# Designing a minibinder for a DUF458 domain-containing protein

Target, a DUF458 domain-containing protein: MNDEIINNGHFFSPSKGNLSFGQVIKEIKSYIQEQPEFFYDIVVGCDSPSSDKPFFPIAIVVLRTGAGGRFFLKKMHYPDNFLKRFAHINWKNRILQEVYLSCELALSLRETLEKEFGKATSTFNYQFQYIHADVGEVGKTKEMVKEVVGLIRSNGFEPCIKPRSFAATVVADRYT

Starting minibinder: MNLVERLEVLVEEFEETGDEAVLQEFFDVANEAFAEEGYDKEKVYLIVIAFASLVSKPAFKIN

The predicted pose of the binder on its target:
């Protein structure tokens, strides 16, 4: 496995601007150490738009349970000839690429945090178990759920998938 | 208006204006949503969707 995902471009933090992967690690550690009495939940997800030239925004979300959170953003871009694999009609390939990118980043992040907070500290109360995937038990993506769940779990994570209350036609625009 | 609906409005306002104050408000509202009692997987899903919508806008600049 290569380190392309962590070395390609920058991460973005709303409060700190562009960051390297190492700087993201330091920010996460600082955030947790500021209020170590809270429980922290770390989630990674990637959700690319349906288009002829998709791109792959990846989010690292650090939840301070009941008290807010922090976000770190990365946008993966590829040459146009590579993006053809993920165009609108190839939506299954796009979903698999999202899961692949999320898992690769999550594995690198988890490994680095374990080295930093490690076996040696009981002062940090966090978990890093979930990968968000844009598939659901209802609708077009239903046929992929078992494959996506299996892929996420084979990498040592649990999926956070589309709730059953979301039909394939139910989106945020129903609130307008 | 619930907090997720407000995030969506802020995404559209940011696209129209490119105003950094609107972007900051988006992140403040997202933090408020994470702090709500009764937070669950459905709220995580909705917030991630709003976030993806934000970063997809041409006005959002990330290197």
């Amino acid at each position: 496995m290569n380190d392309e995902i962590i070395n390609n471009g920058h991460f973005f933090s709303p409060s700190k601007g562009n960051l390297s992967f190492g700087q993201v690690i330091k920010e996460i550690k600082s955030y947790i150490q500021e209020q170590p009495e809270f429980f922290y939940d770390i989630v990674v997800g990637c959700d690319s738009p349906s288009s002829d030239k998709p791109f792959f925004p990846i989010a690292i979300v650090v939840l301070r349970t009941g008290a807010g959170g922090r976000f770190f953003l990365k946008k993966m871009h590829y040459p146009d000839n590579f993006l053809k694999r993920f165009a609108h009609i190839n939506w299954k390939n796009r979903i698999l690429q999202e899961v692949y990118l999320s898992c690769e980043l999550a594995l690198s992040l988890r490994e680095t945090l374990e080295k930093e907070f490690g076996k040696a500290t009981s002062t940090f109360n966090y978990q890093f178990q979930y990968i968000h995937a844009d598939v659901g038990e209802v609708g077009k993506t239903k046929e992929m759920v078992k494959e996506v769940v299996g892929l996420i779990r084979s990498n040592g994570f649990e999926p956070c998938i589309k709730p059953r209350s979301f039909a394939a036609t139910v989106v945020a625009d129903r609130y307008t | 208006m619930n907090l997720v609906e407000r995030l969506e409005v802020l995404v559209e306002e940011f696209e129209e204006t490119g105003d950094e104050a609107v972007l900051q408000e988006f992140f403040d509202v997202a933090n408020e949503a994470f702090a709500e009692e009764g937070y669950d997987k459905e709220k995580v899903y909705l917030i991630v969707i709003a976030f993806a919508s934000l970063v997809s806008k041409p006005a959002f600049k990330i290197n």

All structures and effects on binding described here come from computer prediction, not laboratory measurement.

## Helix contacts and their neighbours

Problem: The starting design is the first reference, the design to beat. Its F27 rests on target P14 and F71, and its E42 on target P163. Do F27K and E42M weaken or strengthen binding?

Solution: They weaken predicted binding. No reliable pose emerges, but placing a charge on a nonpolar patch is a plausible cost.

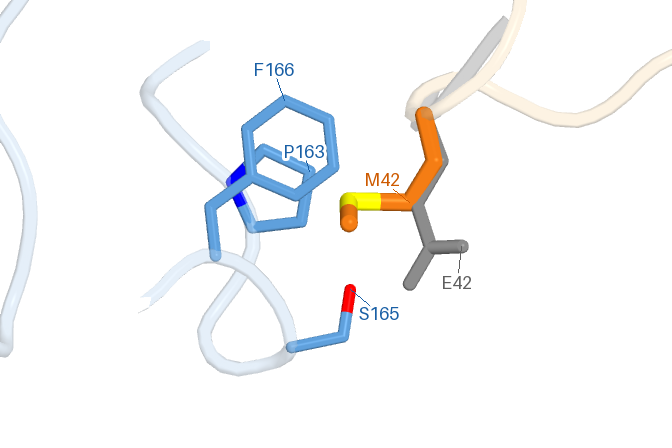
E42M overlaid on the reference pose near target P163 and F166, with the old side chain gray, the new one orange and target residues blue. Each close-up shows one of several predicted models, with close polar atoms joined by dashes; the text goes by what most predictions agree on, which may be fewer bonds.

Problem: Binder F51 touches target A59 and L73, while binder V44 has no steady contact. How would V44L with F51H change the interaction?

Solution: It is predicted to weaken. The binder's placement is uncertain, though polar histidine may suit those hydrocarbon side chains poorly.

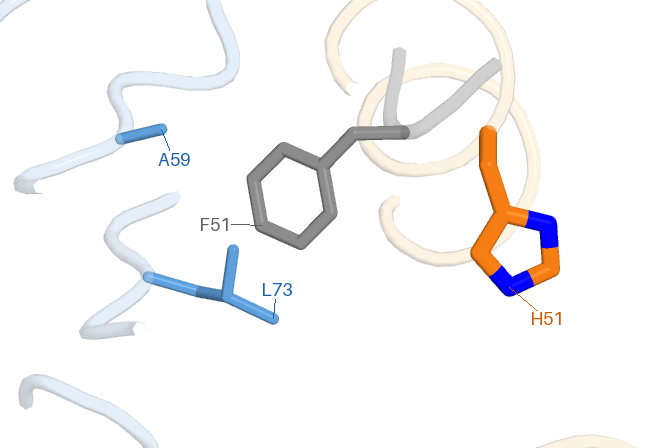
F51H overlaid on the reference pose beside target A59 and L73.

Problem: Binder K41 meets target C160, and binder V48 meets target H132. Is my colleague right that the K41W, V48H design binds more poorly than the reference?

Solution: Yes, according to the prediction. Both substitutions add bulk and might crowd the interface, but there is no dependable pose to check.

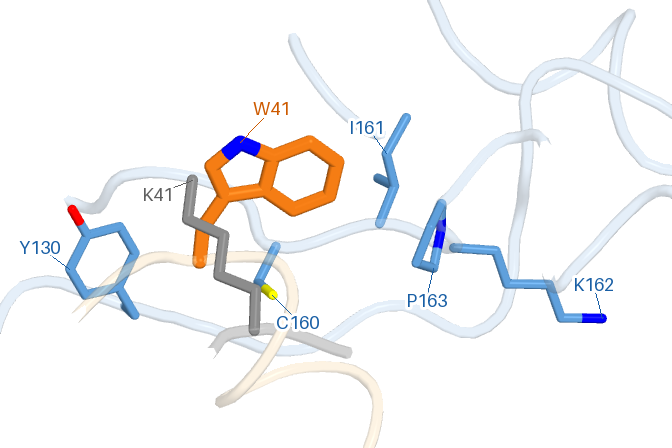
K41W with target Y130, C160 and P163.

Problem: Binder I49 grazes target D47 and F166, and binder E8 has no lasting contact. Does E8I with I49L help or hurt?

Solution: It hurts predicted binding. The pose is unresolved, and the sparse original contacts do not explain the loss.

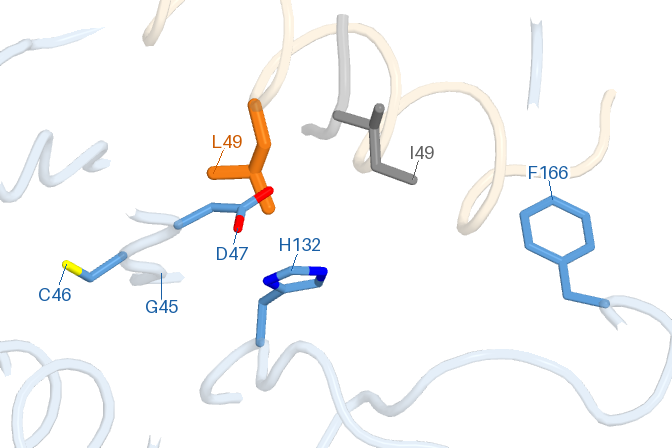
I49L overlaid on the reference pose near target D47, H132 and F166.

## The helices and the C-terminal tail

Problem: Binder K41 touches target C160, and I62 in the binder's tail lies against target F12, L73 and K75. Do K41M and I62Q weaken or strengthen binding?

Solution: They weaken modelled binding. Without a trustworthy pose, the lost charge and the more polar tail both remain possible causes.

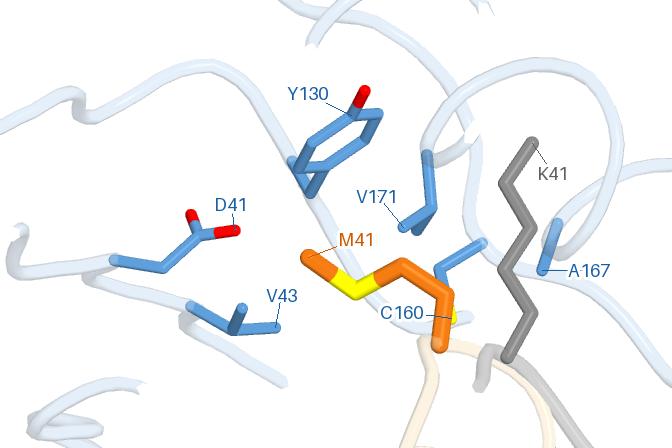
K41M with target D41, Y130 and C160.

Problem: Binder A35 sits against target A67, and binder I49 brushes target D47 and F166. How would A35I with I49R change the interaction?

Solution: It is expected to weaken. The new contacts are uncertain, but either larger side chain could be hard to accommodate.

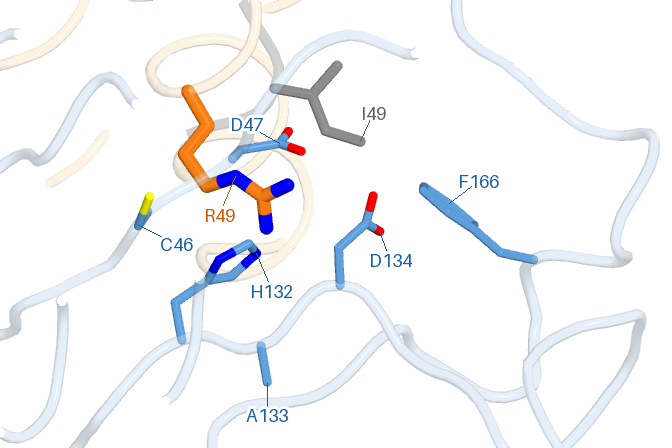
I49R overlaid on the reference pose near target D47, D134 and F166.

Problem: Binder Y45 nestles among target H132, K162, P163 and F166 and hydrogen-bonds to target D134. Binder I62 touches target F12, L73 and K75. Does the Y45E, I62V design bind more poorly, as my colleague thinks?

Solution: Yes, its computed binding is weaker. No pose is convincing, but glutamate removes the ring and may bring a negative charge near target D134.

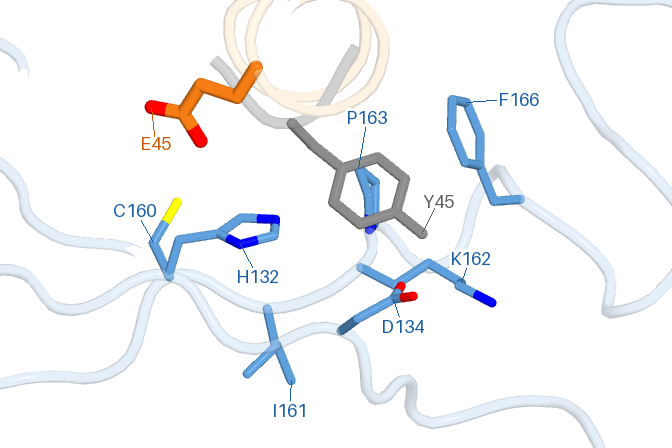
Y45E overlaid on the reference pose among target H132, D134, K162 and P163.

Problem: Binder N31 hydrogen-bonds to the backbone of target G69, while binder I62 covers target F12, L73 and K75. Does N31M with I62D help or hurt?

Solution: It hurts in the prediction, leaving the pose unclear. Methionine cannot replace asparagine's hydrogen bond, and aspartate offers little nonpolar surface, so either could contribute.

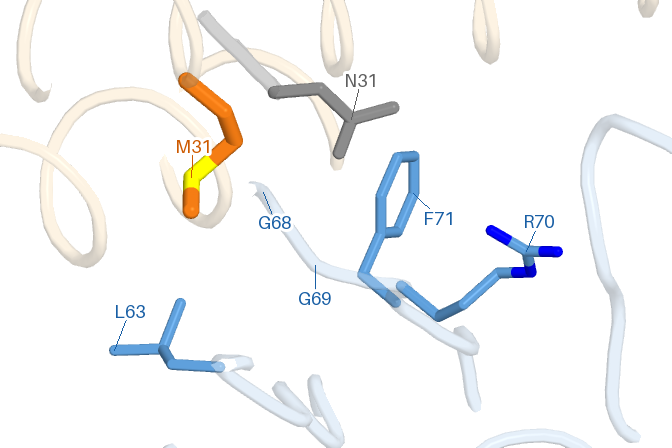
N31M with target G68, G69 and F71.

Problem: In the binder's tail, F60 leans on target F12 and L73. Does F60L weaken or strengthen binding?

Solution: Neither; predicted binding is about steady, and the reference stays. Leucine may supply enough hydrophobic surface, although its placement is uncertain.

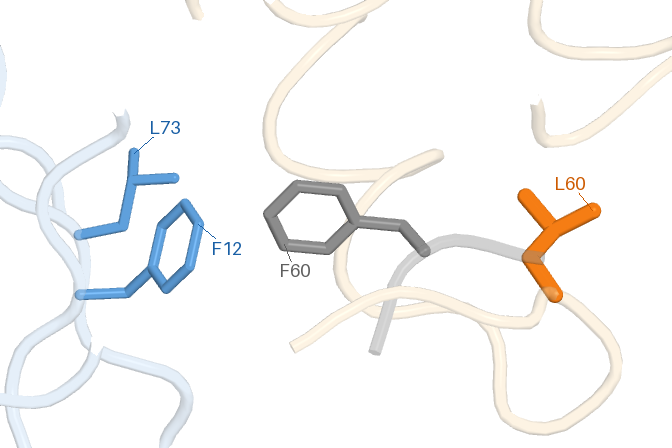
F60L overlaid on the reference pose beside target F12 and L73.

Problem: Binder Y45 contacts target H132, D134, K162, P163 and F166, and binder L46 also touches that F166. How would Y45S with L46Y change the interaction?

Solution: Little change is predicted, and neither substitution is kept. The new tyrosine might compensate for the lost one, but no reliable pose supports that idea.

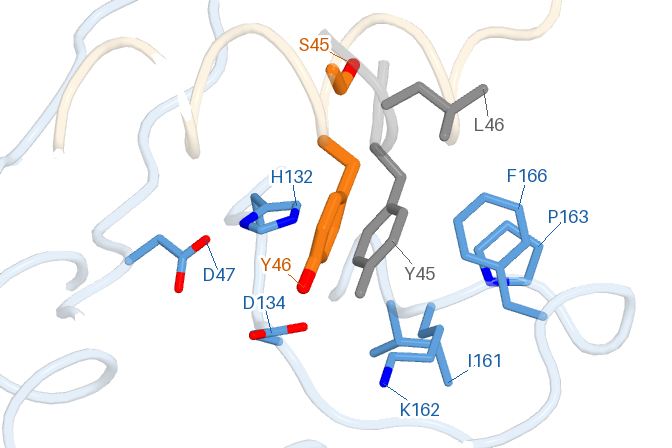
Y45S and L46Y overlaid on the reference pose near target H132, P163 and F166.

Problem: Binder I62 contacts target F12, L73 and K75. My colleague expects I62P alone to bind more poorly than the reference. Is that so?

Solution: No, predicted binding is comparable, and the reference is unchanged. Proline retains only target F12, while binder N63 gains a backbone hydrogen bond to target N18, perhaps offsetting the lost packing.

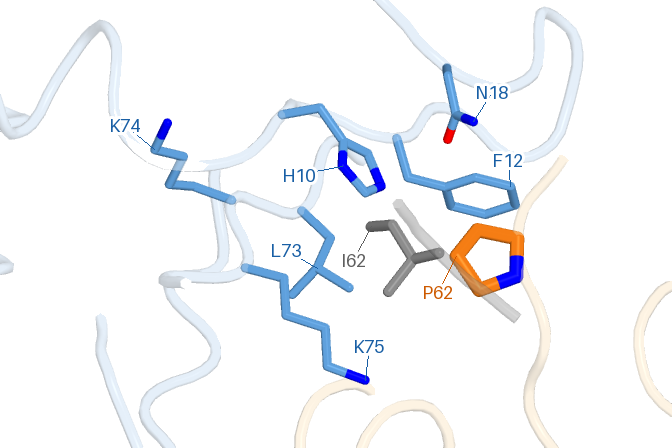
I62P with target F12, N18, L73 and K75.

## The binder's helices against the target's strands

Problem: Binder A52, in helix 3, touches target D47, while binder E37 has no steady contact. Does E37Y with A52L help or hurt?

Solution: It helps predicted binding greatly, and this design becomes the reference. Binder L52 reaches target G45, C46, D47, P57, I58 and A59, whereas binder Y37 finds no steady partner. Elsewhere, binder Y45 moves its hydrogen bond from target D134 to the backbone of target A133. Leucine probably fills space that alanine leaves empty over these strands, though neither substitution is tested alone.

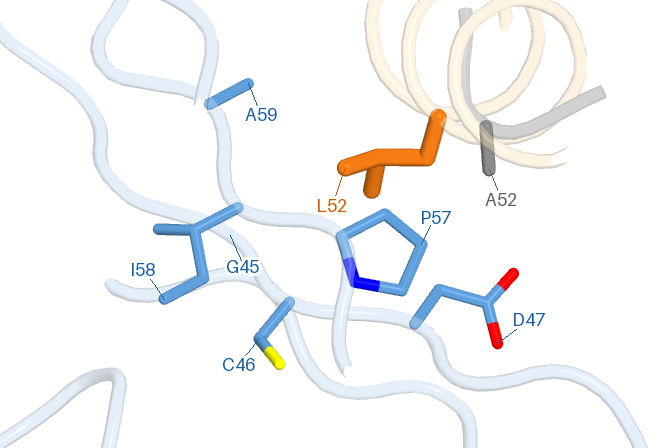
A52L with target G45, C46, D47, P57, I58 and A59.

Problem: Binder A30 now only skims target F71, and binder V4 makes no consistent contact. Do V4F and A30V weaken or strengthen binding?

Solution: They strengthen modelled binding, and both join the reference. Binder V30 settles against target F71, and binder K41 trades a hydrogen bond to target Y130 for a salt bridge with target D41. Valine may close a small gap, but binder F4, despite lacking a steady target contact, could contribute through the fold.

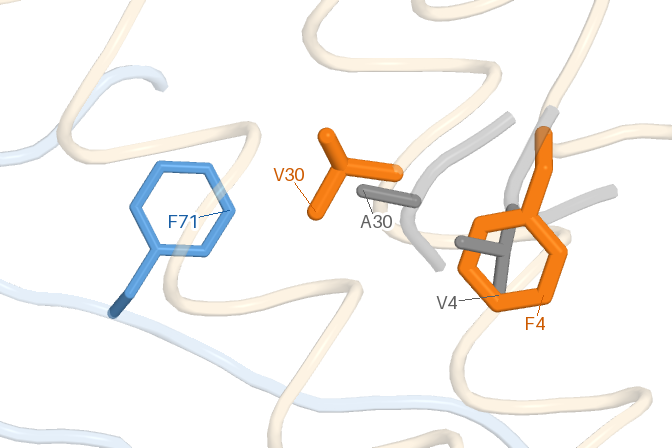
A30V and V4F, shown with target F71.

## The target's loops and C-terminal end

Problem: Binder Y45 now lies against target H132, C160, I161, K162 and P163 and hydrogen-bonds to the backbone of target A133. How would Y45K change the interaction?

Solution: It is predicted to weaken sharply. Of those partners, lysine keeps only C160. New salt bridges from binder E5 and K43 to target R174 and D173, respectively, do not compensate. A flexible, charged chain seems a poor replacement for the broad ring and its hydroxyl.

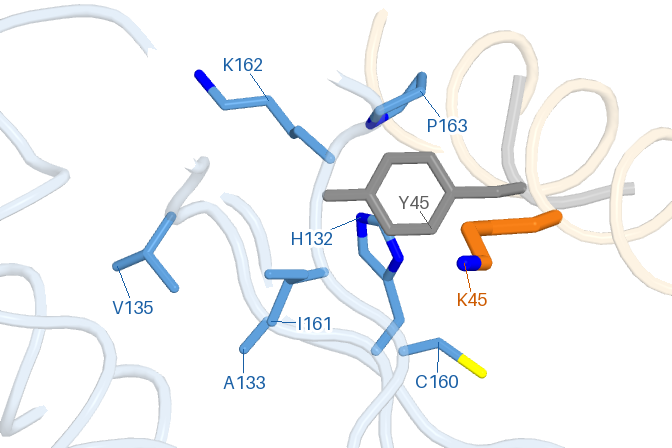
Y45K with target H132, A133, C160 and P163.

Problem: Binder F27 touches target F12, P14 and F71, and binder Y45 sits between target H132 and C160 to P163. Is my colleague right that F27M with Y45E binds more poorly?

Solution: Yes, far more poorly in the prediction, with no credible pose. Losing two aromatic rings probably strips away packing, though their separate costs are unknown.

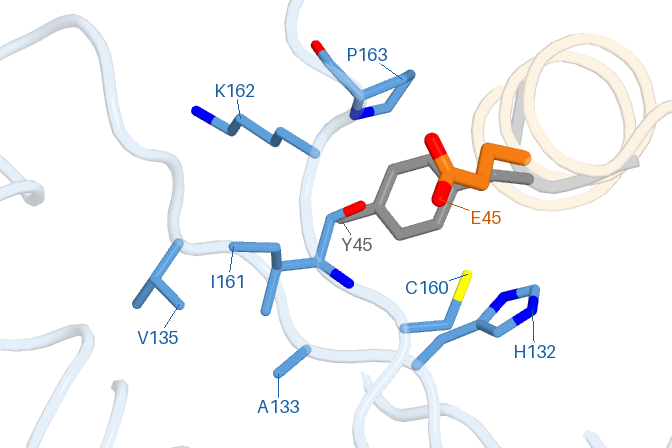
Y45E overlaid on the reference pose near target H132, A133 and K162.

Problem: Binder E5, in helix 1, makes only glancing contact with target Y175. Does E5A help or hurt?

Solution: It hurts computed binding. Alanine has no steady contact, and binder F51, V55 and S56 lose interactions with target L73, K75 and F55, respectively. The effect may be indirect, as the local contacts do not explain it.

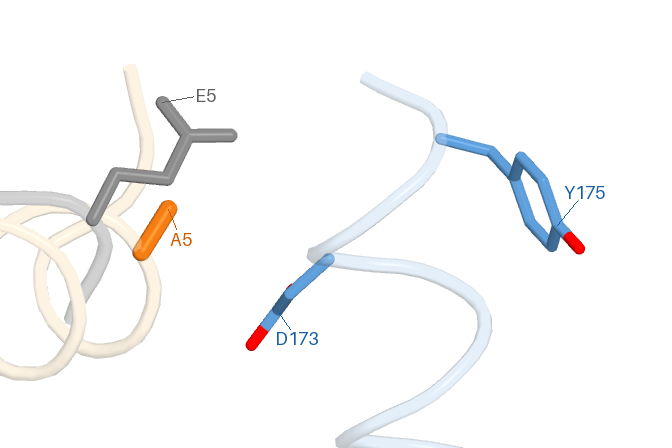
E5A with target D173 and Y175.

Problem: Binder Y45 offers its hydroxyl to the backbone of target A133, while binder F4 has no stable target partner. Do F4W and Y45F weaken or strengthen binding?

Solution: They weaken predicted binding. Binder F45 preserves the ring's packing but loses the hydrogen bond, and binder V55 and F60 lose interactions with target K75. The hydroxyl may matter, although F4W could also be responsible.

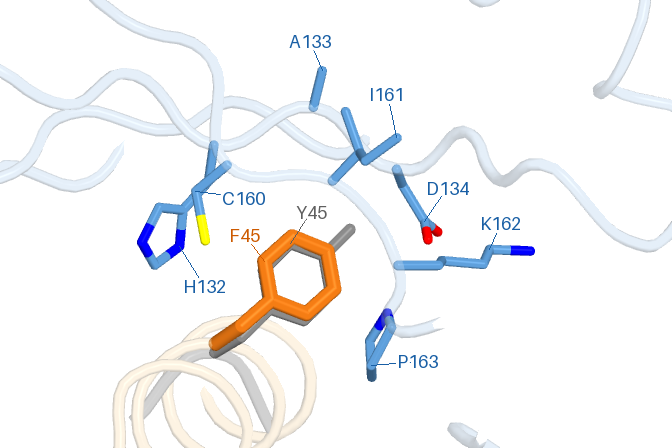
Y45F with target H132, A133, D134 and P163.

## The middle of helix 3

Problem: Binder V48 rests on target H132, and binder E42 on target P163. How would E42M with V48K change the interaction?

Solution: It is expected to weaken greatly. The pose is unsettled, but burying lysine's charge in a valine-sized space could be costly. E42M also appears in an earlier weaker design and may share the blame.

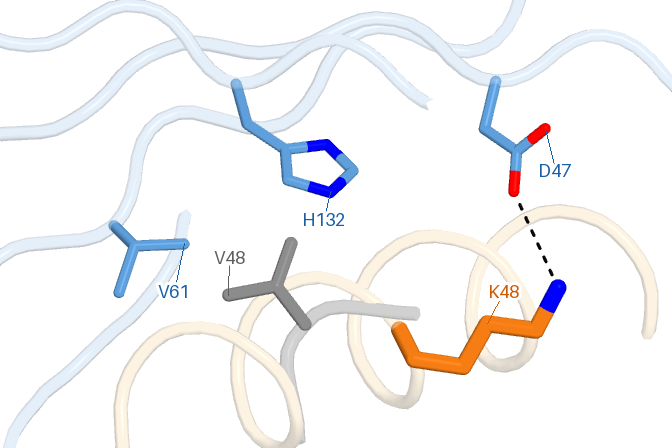
V48K with target D47, V61 and H132.

Problem: Binder F51 contacts target A59, F71 and L73. My colleague thinks F51L binds more poorly than the reference. Do you agree?

Solution: No, it is predicted to bind more strongly and becomes the reference. Leucine keeps target F71 and L73. Binder F27, L52 and V55 gain contacts with target L73, I58 and P57, respectively, while binder F60 loses some packing. A smaller side chain that is still nonpolar may let its neighbours settle closer.

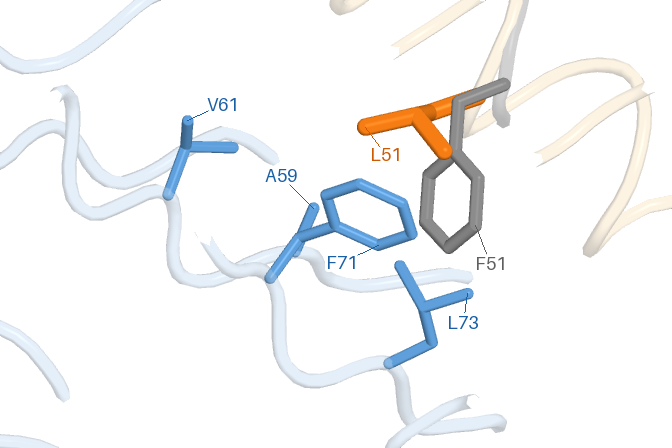
F51L with target A59, V61, F71 and L73.

## The whole interface

The best design carries V4F, A30V, E37Y, F51L and A52L. Its predicted binding is far better than the starting design's, and its interface is modelled with confidence.

Final minibinder: MNLFERLEVLVEEFEETGDEAVLQEFFDVVNEAFAEYGYDKEKVYLIVIALLSLVSKPAFKIN

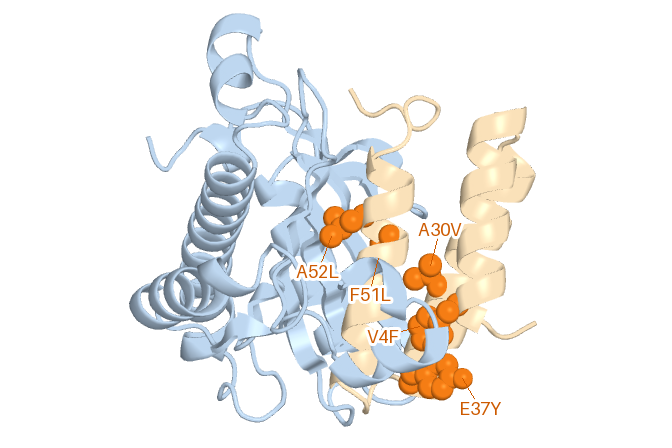
The final complex, with the target pale blue, the binder pale orange and side chains that differ from the start as orange spheres.

The predictions favor a closely fitted nonpolar face against the target's strands. On binder helix 3, that means leucine at 52 over target C46, D47 and P57 to A59, leucine rather than phenylalanine at 51, and valine at 48 against target H132. On binder helix 2, F27, V30 and F34 surround target F71, while binder N31 hydrogen-bonds to the backbone of target G69.

At binder position 45, they favor tyrosine, with its ring against target H132 and C160 to P163 and its hydroxyl at the backbone of target A133. Its replacement is tolerated only alongside a new tyrosine at 46. The tail appears more forgiving, accepting F60L or I62P in the starting design.

The predictions argue against lysine at binder position 45 and alanine at 5. Less certainly, because the evidence comes from paired substitutions, they also discourage glutamate at 45, charge at 27 or 48, and histidine at 48 or 51.